# Design review: a nanobody against the Calx-beta domain of human ADGRV1

The surface covered here is mostly greasy: an exposed run of isoleucines, a loop carrying a prominent phenylalanine, and a strand that offers its backbone for pairing. Acidic residues at the rim add negative charge. The target is the Calx-beta domain of human adhesion G-protein coupled receptor V1, and the binder is a nanobody, a single antibody domain. No laboratory measurements were used; structures and binding effects alike are computational predictions.

Target: QLIIIANDDAFGTLQLSAPIVRVAENHVGPIINVTRTGGAFADVSVKFKAVPITAIAGEDYSIASSDVVLLEGETSKAVPIYVINDIYPELEESFLVQLM

Starting binder: QVQLVESGGGLVQAGGSLRLSCAASGRTISTYNVGWFRQAPGKEREFVAAISGSRGSTYYADSVKGRFTISRDNAKNTVYLQMNSLKPEDTAVYYCAAGPLLRFSTNPEYYFDYWGQGTQVTVSS

Numbering simply counts along each chain as shown, not by an antibody scheme.

In the starting model, the binder's framework residues F37, E44 and R45 lie along target residues I3 to I5, while F47 meets the target's F11. The second binding loop, CDR2, sits over F41, A42 and E72 of the target. The third, CDR3, runs beside target residues D43 to S45, where L102 and F104 pair backbone to backbone and F104 also reaches F11 and L14.

Each variant below is compared with the template, meaning the best design so far.

## 1. S to R at position 54

Put simply, S to R at position 54 is predicted to make this binder stick to the target just as before, so the template stays. In CDR2, S54 hydrogen-bonds to the target's E72. R54 gives that up for a salt bridge with D43 and contact with L71. The whole pose shifts, and F104 loses its contact with T13. The new charge pairing is probably offset by what is lost.

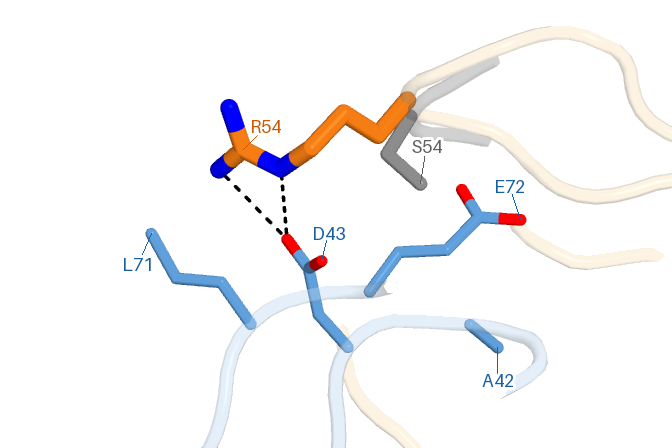
S to R at position 54, near target residues A42, D43, L71 and E72, with the old side chain gray, the new one orange and the target's residues blue. Throughout, dashed lines are the polar contacts of just the one model drawn; the text counts only contacts that most of the models share.

## 2. S to T at position 52

Engagement of the target by the S to T variant at position 52 is predicted to wane severely, and the template is kept. S52, also in CDR2, rests against F41 and A42 of the target and hydrogen-bonds to E72. With T52 the model finds no reliable placement. Threonine keeps the hydroxyl but is bulkier, so a tight fit is the likely problem.

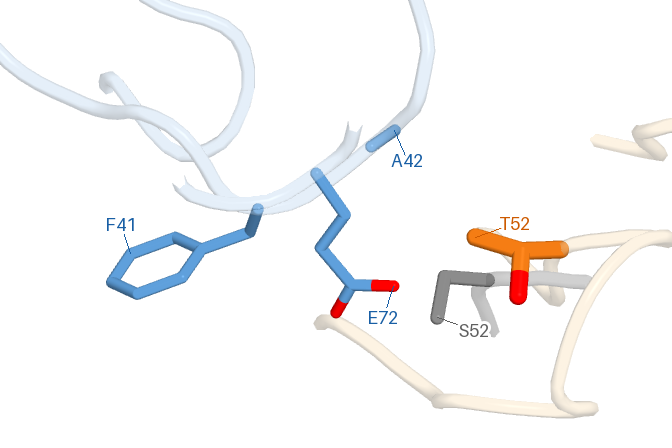
S to T at position 52, with target residues F41, A42 and E72.

## 3. S to G at position 105

In silico, the predicted affinity of the S to G variant at position 105 plainly improves over the running best, and G105 joins the template. This CDR3 residue only grazes the target's M100, before and after. Elsewhere, L102 gains A42, while Y59 loses F41 and F104 loses G12 and V46. These contacts do not account for the gain.

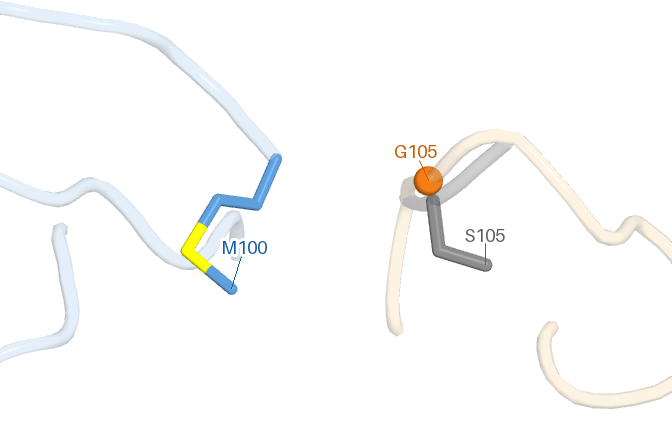
S to G at position 105, with target residue M100.

## 4. L to V at position 102

Put simply, L to V at position 102 is predicted to make this binder stick to the target less tightly, and the template keeps its leucine. In CDR3, L102 touches F11, A42 and V44 of the target and pairs by backbone with D43 and S45. V102 keeps the pairing and F11 but loses A42 and V44; F47 also drops away from A10 and F11. The shorter side chain probably covers too little greasy surface.

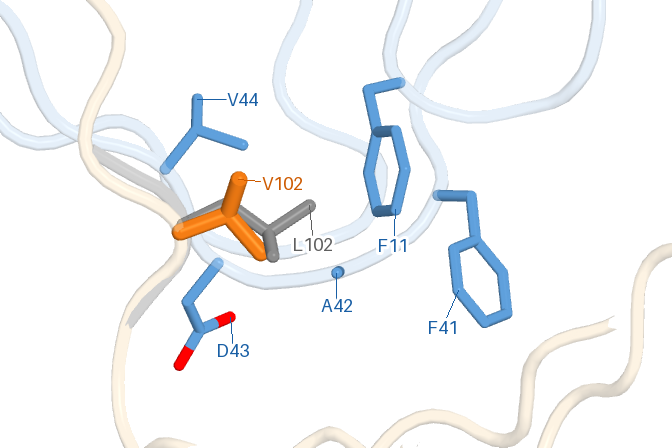
L to V at position 102, with target residues F11, F41, A42, D43 and V44.

## 5. F to D at position 112

Engagement of the target by the F to D variant at position 112 is predicted to wane drastically, so the template stands. F112, late in CDR3, lies against the target's F11, one aromatic ring beside another. D112 has no dependable modelled position. A charged side chain is probably a poor replacement for a ring facing a greasy neighbor.

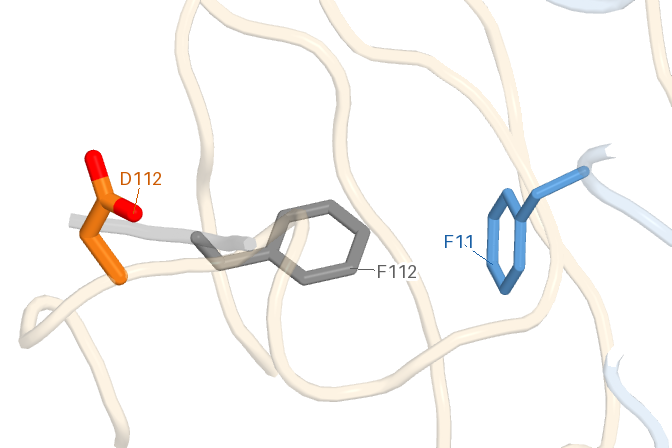
F to D at position 112, laid onto the earlier design's pose, with target residue F11.

## 6. S to R at position 54, on the G105 template

In silico, the predicted affinity of the S to R variant at position 54 plainly improves over the running best, and R54 is carried forward. It replaces the serine's hydrogen bond to E72 with a salt bridge to D43 and contacts with D43, L71 and E72. F47 gains a backbone pairing with I4, though F112 leaves F11. Opposite charges meeting at D43 probably help. The same substitution brought no gain before G105 was present, so its value seems to depend on the surrounding design.

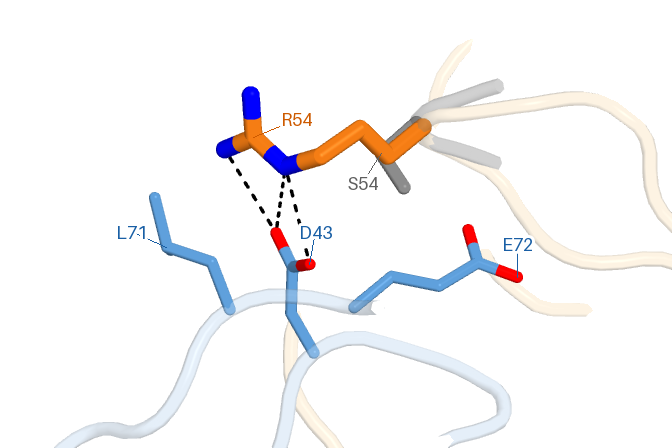
S to R at position 54 in the G105 template, with target residues D43, L71 and E72.

## 7. F to L at position 104

Put simply, F to L at position 104 is predicted to make this binder stick to the target just as before, and the template keeps its phenylalanine. In CDR3, both side chains rest on F11, L14 and V44 of the target, and both keep the backbone pairing with S45. F47 loses F11 and P108 loses I3. The pocket apparently accepts either greasy side chain.

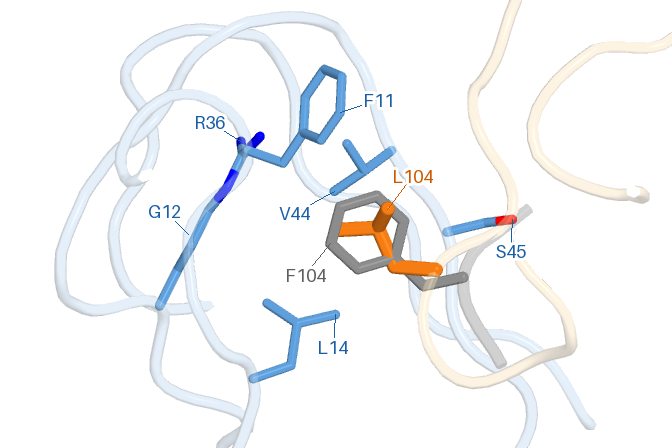
F to L at position 104, with target residues F11, G12, L14, R36, V44 and S45.

## 8. R to Y at position 55, L to V at position 102 and F to L at position 104

Engagement of the target by this triple variant is predicted to intensify plainly, and all three substitutions enter the template. In CDR2, R55 contacts E72 and bonds to it through both its own backbone and its side chain; Y55 keeps the contact and the backbone bond but not the side-chain one. V102 again gives up A42 and V44, while L104 retains its partners. Framework contacts rearrange along I3, I4 and the target's L2.

The source of the gain cannot be isolated. Alone, on earlier templates, V102 was predicted to weaken binding and L104 to change nothing; Y55 was not tested by itself.

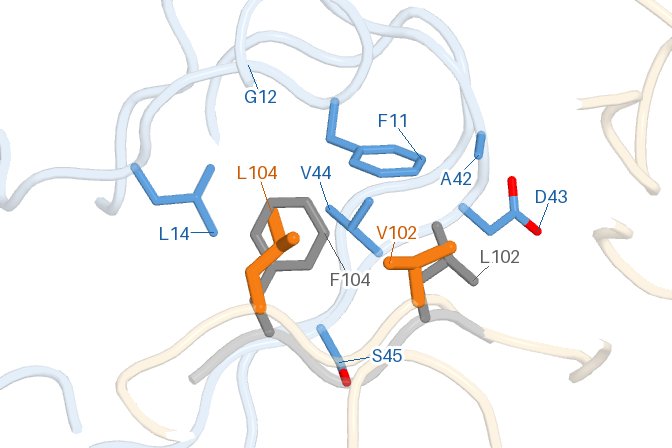
F to L at position 104 and L to V at position 102, with target residues F11, G12, L14, A42, D43, V44 and S45.

## 9. L to I at position 101

In silico, the predicted affinity of the L to I variant at position 101 is on par with the running best, so L101 remains. This CDR3 residue touches D43 and V69 of the target; I101 touches both and adds V44 and S45. Nearby framework contacts trade places among L2 to I5. The two side chains are similarly greasy and similar in size, which probably explains the tie.

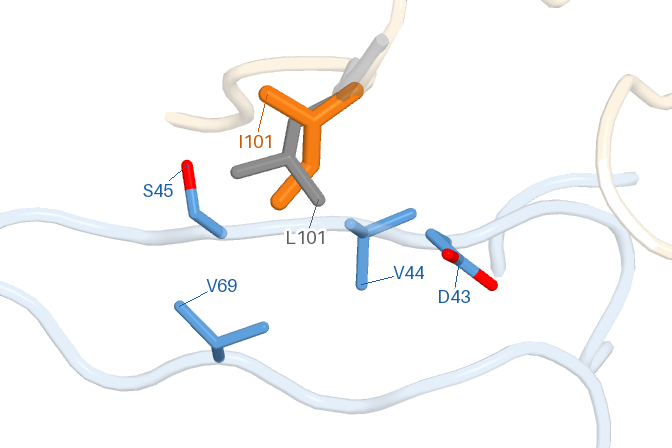
L to I at position 101, with target residues D43, V44, S45 and V69.

## 10. I to T at position 51, S to N at position 52 and E to Y at position 109

Put simply, this trio is predicted to make the binder stick to the target far less tightly, and the template is unchanged. In CDR2, T51 grazes F41 just as I51 did. N52 hydrogen-bonds to both D43 and E72 but leaves F41 and A42. In CDR3, E109 rests on the target's L2, whereas Y109 only skims I3 and I4. R54 also loses its packing against D43. The damage cannot be assigned to one substitution, but extra hydrogen bonding at 52 evidently does not rescue the set.

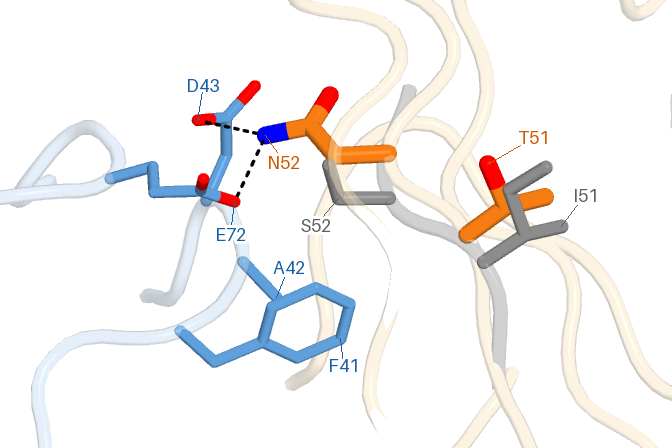
S to N at position 52 and I to T at position 51, with target residues F41, A42, D43 and E72.

## 11. T to I at position 58

Engagement of the target by the T to I variant at position 58 is predicted to persist unchanged, and T58 stays. At this CDR2 position, either side chain makes only a fleeting contact with the target's F41. R45 and E109 both lose L2 in the new model, without apparent cost. A residue this peripheral probably has little influence.

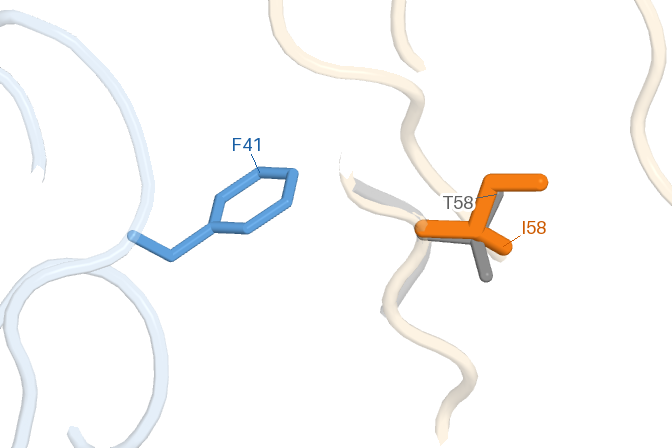
T to I at position 58, with target residue F41.

## 12. A to I at position 50, Y to I at position 59 and E to I at position 109

In silico, the predicted affinity of this triple variant declines plainly relative to the running best, so none of it is kept. In CDR2, I50 still meets F41, as A50 did. Y59 touches N7, A10 and F41 of the target and hydrogen-bonds to N7; I59 loses N7 altogether. In CDR3, I109 stays on L2. Losing the polar link to N7 may contribute, but the three changes were not separated.

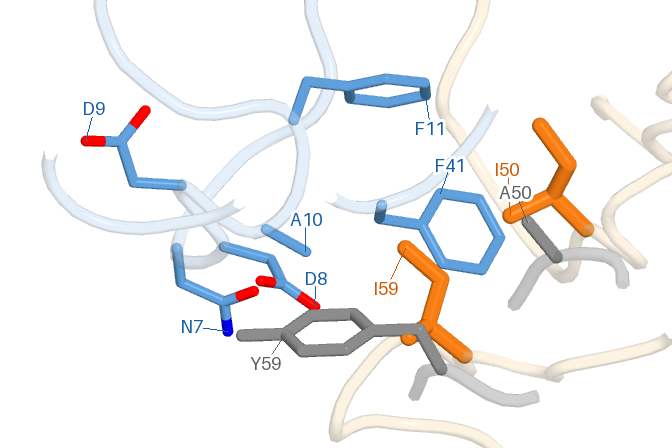
Y to I at position 59 and A to I at position 50, with target residues N7, D8, D9, A10, F11 and F41.

## 13. R to M at position 54

Put simply, R to M at position 54 is predicted to make this binder stick to the target far less tightly, and R54 stays. The arginine's salt bridge with D43 and its contacts with L71 and E72 vanish, since M54 settles on nothing in the target. Y55 also loses its backbone bond to E72. Methionine is long but uncharged, so it cannot answer the acidic D43, which is the likely reason.

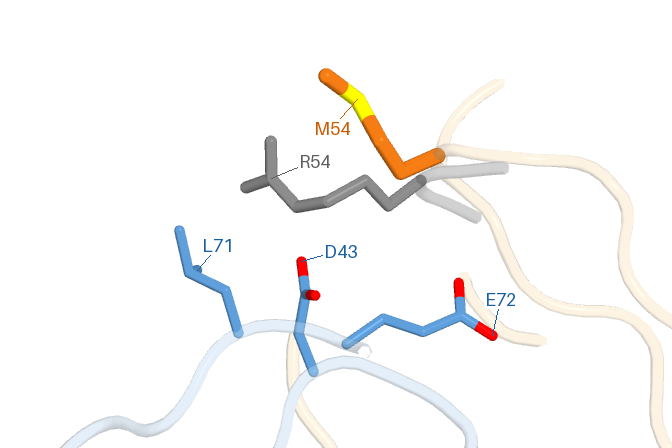
R to M at position 54, with target residues D43, L71 and E72.

## 14. L to Y at position 104

Engagement of the target by the L to Y variant at position 104 is predicted to wane plainly, and L104 remains. Y104 keeps F11, L14 and the backbone pairing with S45, adds G12 and V46, and hydrogen-bonds to the backbone of G12, though it leaves V44. Meanwhile F37, E44 and R45 lose contacts with I4, I3 and L2. The local contacts do not explain the decline; the framework losses may be part of it.

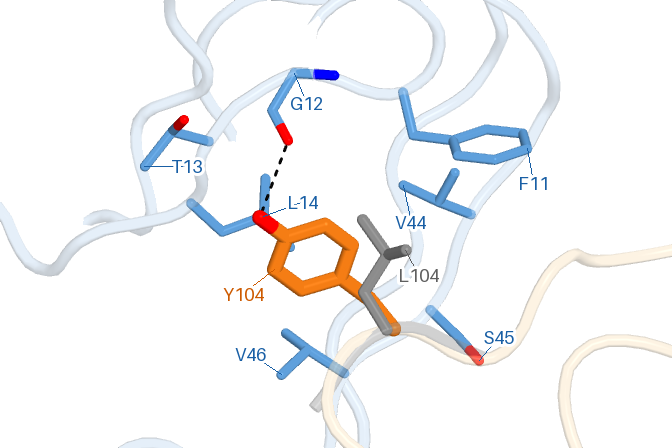
L to Y at position 104, with target residues F11, G12, T13, L14, V44, S45 and V46.

## 15. R to H at position 54, S to I at position 57 and T to Y at position 106

In silico, the predicted affinity of this triple variant falls far below the running best, so the template holds. In CDR2, H54 keeps only a hydrogen bond to D43, and I57 retains F41 but loses the serine's hydrogen bond to E72. In CDR3, T106 bonds to the backbone of M100 through both backbone and side chain; Y106 merely brushes that residue. Polar links disappear at all three positions, probably to the binder's cost, though their shares are unknown.

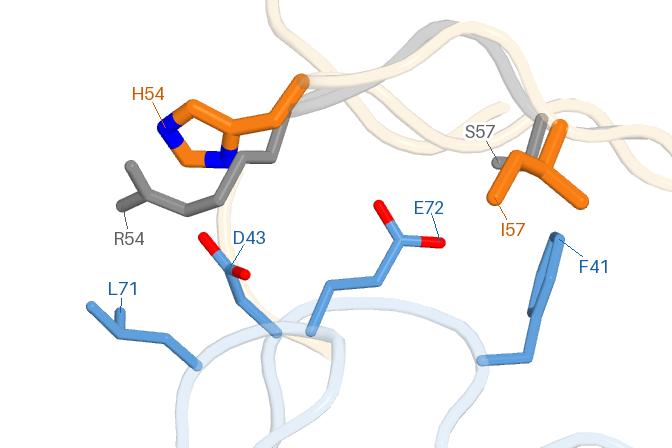
R to H at position 54 and S to I at position 57, with target residues F41, D43, L71 and E72.

## 16. S to E at position 52, Y to I at position 59 and L to D at position 104

Put simply, this combination is predicted to make the binder stick to the target far less tightly, and the template is retained. None of the three new side chains has a trustworthy modelled position. The template's S52 bonds to E72, Y59 to N7, and L104 sits among F11, L14 and V44. Negative charge beside E72 and in a greasy pocket is probably unwelcome, but the effects cannot be separated.

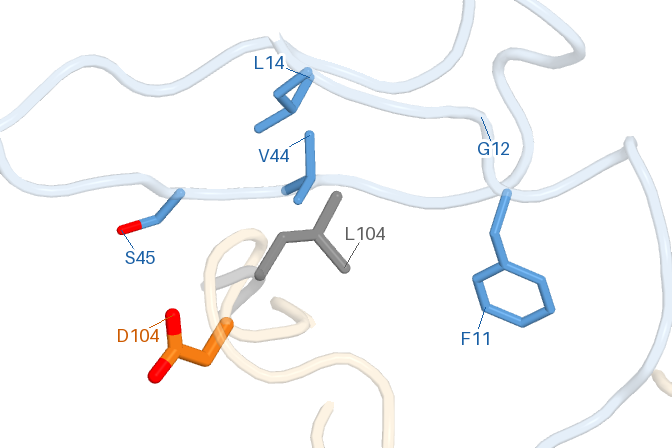
L to D at position 104, with target residues F11, G12, L14, V44 and S45.

## 17. L to D at position 101

Engagement of the target by the L to D variant at position 101 is predicted to wane plainly, and L101 is kept. D101 still touches D43, adds V44 and hydrogen-bonds to S45, but leaves V69. Placing a second negative charge beside D43 probably outweighs the new bond.

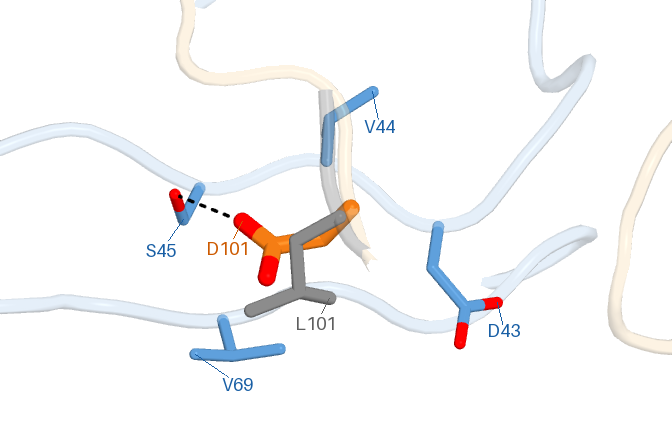
L to D at position 101, with target residues D43, V44, S45 and V69.

## The resulting design

The best design overall is the template set by the triple variant at positions 55, 102 and 104. It carries R54, Y55, V102, L104 and G105, and its predicted binding is far stronger than the starting binder's.

Final binder: QVQLVESGGGLVQAGGSLRLSCAASGRTISTYNVGWFRQAPGKEREFVAAISGRYGSTYYADSVKGRFTISRDNAKNTVYLQMNSLKPEDTAVYYCAAGPLVRLGTNPEYYFDYWGQGTQVTVSS

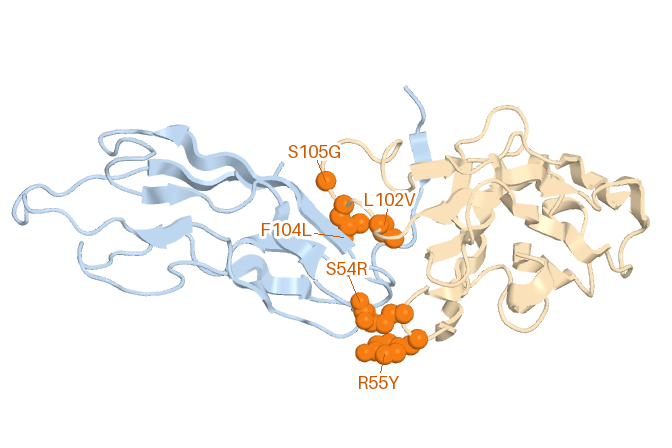
The whole final complex, with the target pale blue, the binder pale orange and the side chains that differ from the start shown as orange spheres.

## What this target wants from a binder

The predictions favor a positive charge at 54, facing D43 and E72. Arginine pays off in the G105 template, and methionine there is costly. At 52 they favor small serine: threonine fails alone, while asparagine and glutamate appear only in losing combinations.

In CDR3, position 104 wants a greasy side chain, leucine or phenylalanine, over F11, L14 and V44; tyrosine is worse. Position 101 accepts leucine or isoleucine but not aspartate. Aromatic F112 should not become aspartate. Glycine suits 105, for reasons the contacts leave open.

Other lessons are less certain. Tyrosine at 55 and valine at 102 arrive in a winning trio, yet valine alone looked harmful earlier. Keeping Y59, S57 and T106 is prudent, since their polar links vanish only in losing combinations. Position 58 seems indifferent. Above all, avoid adding negative charge near D43 and E72 or against the greasy surface around F11.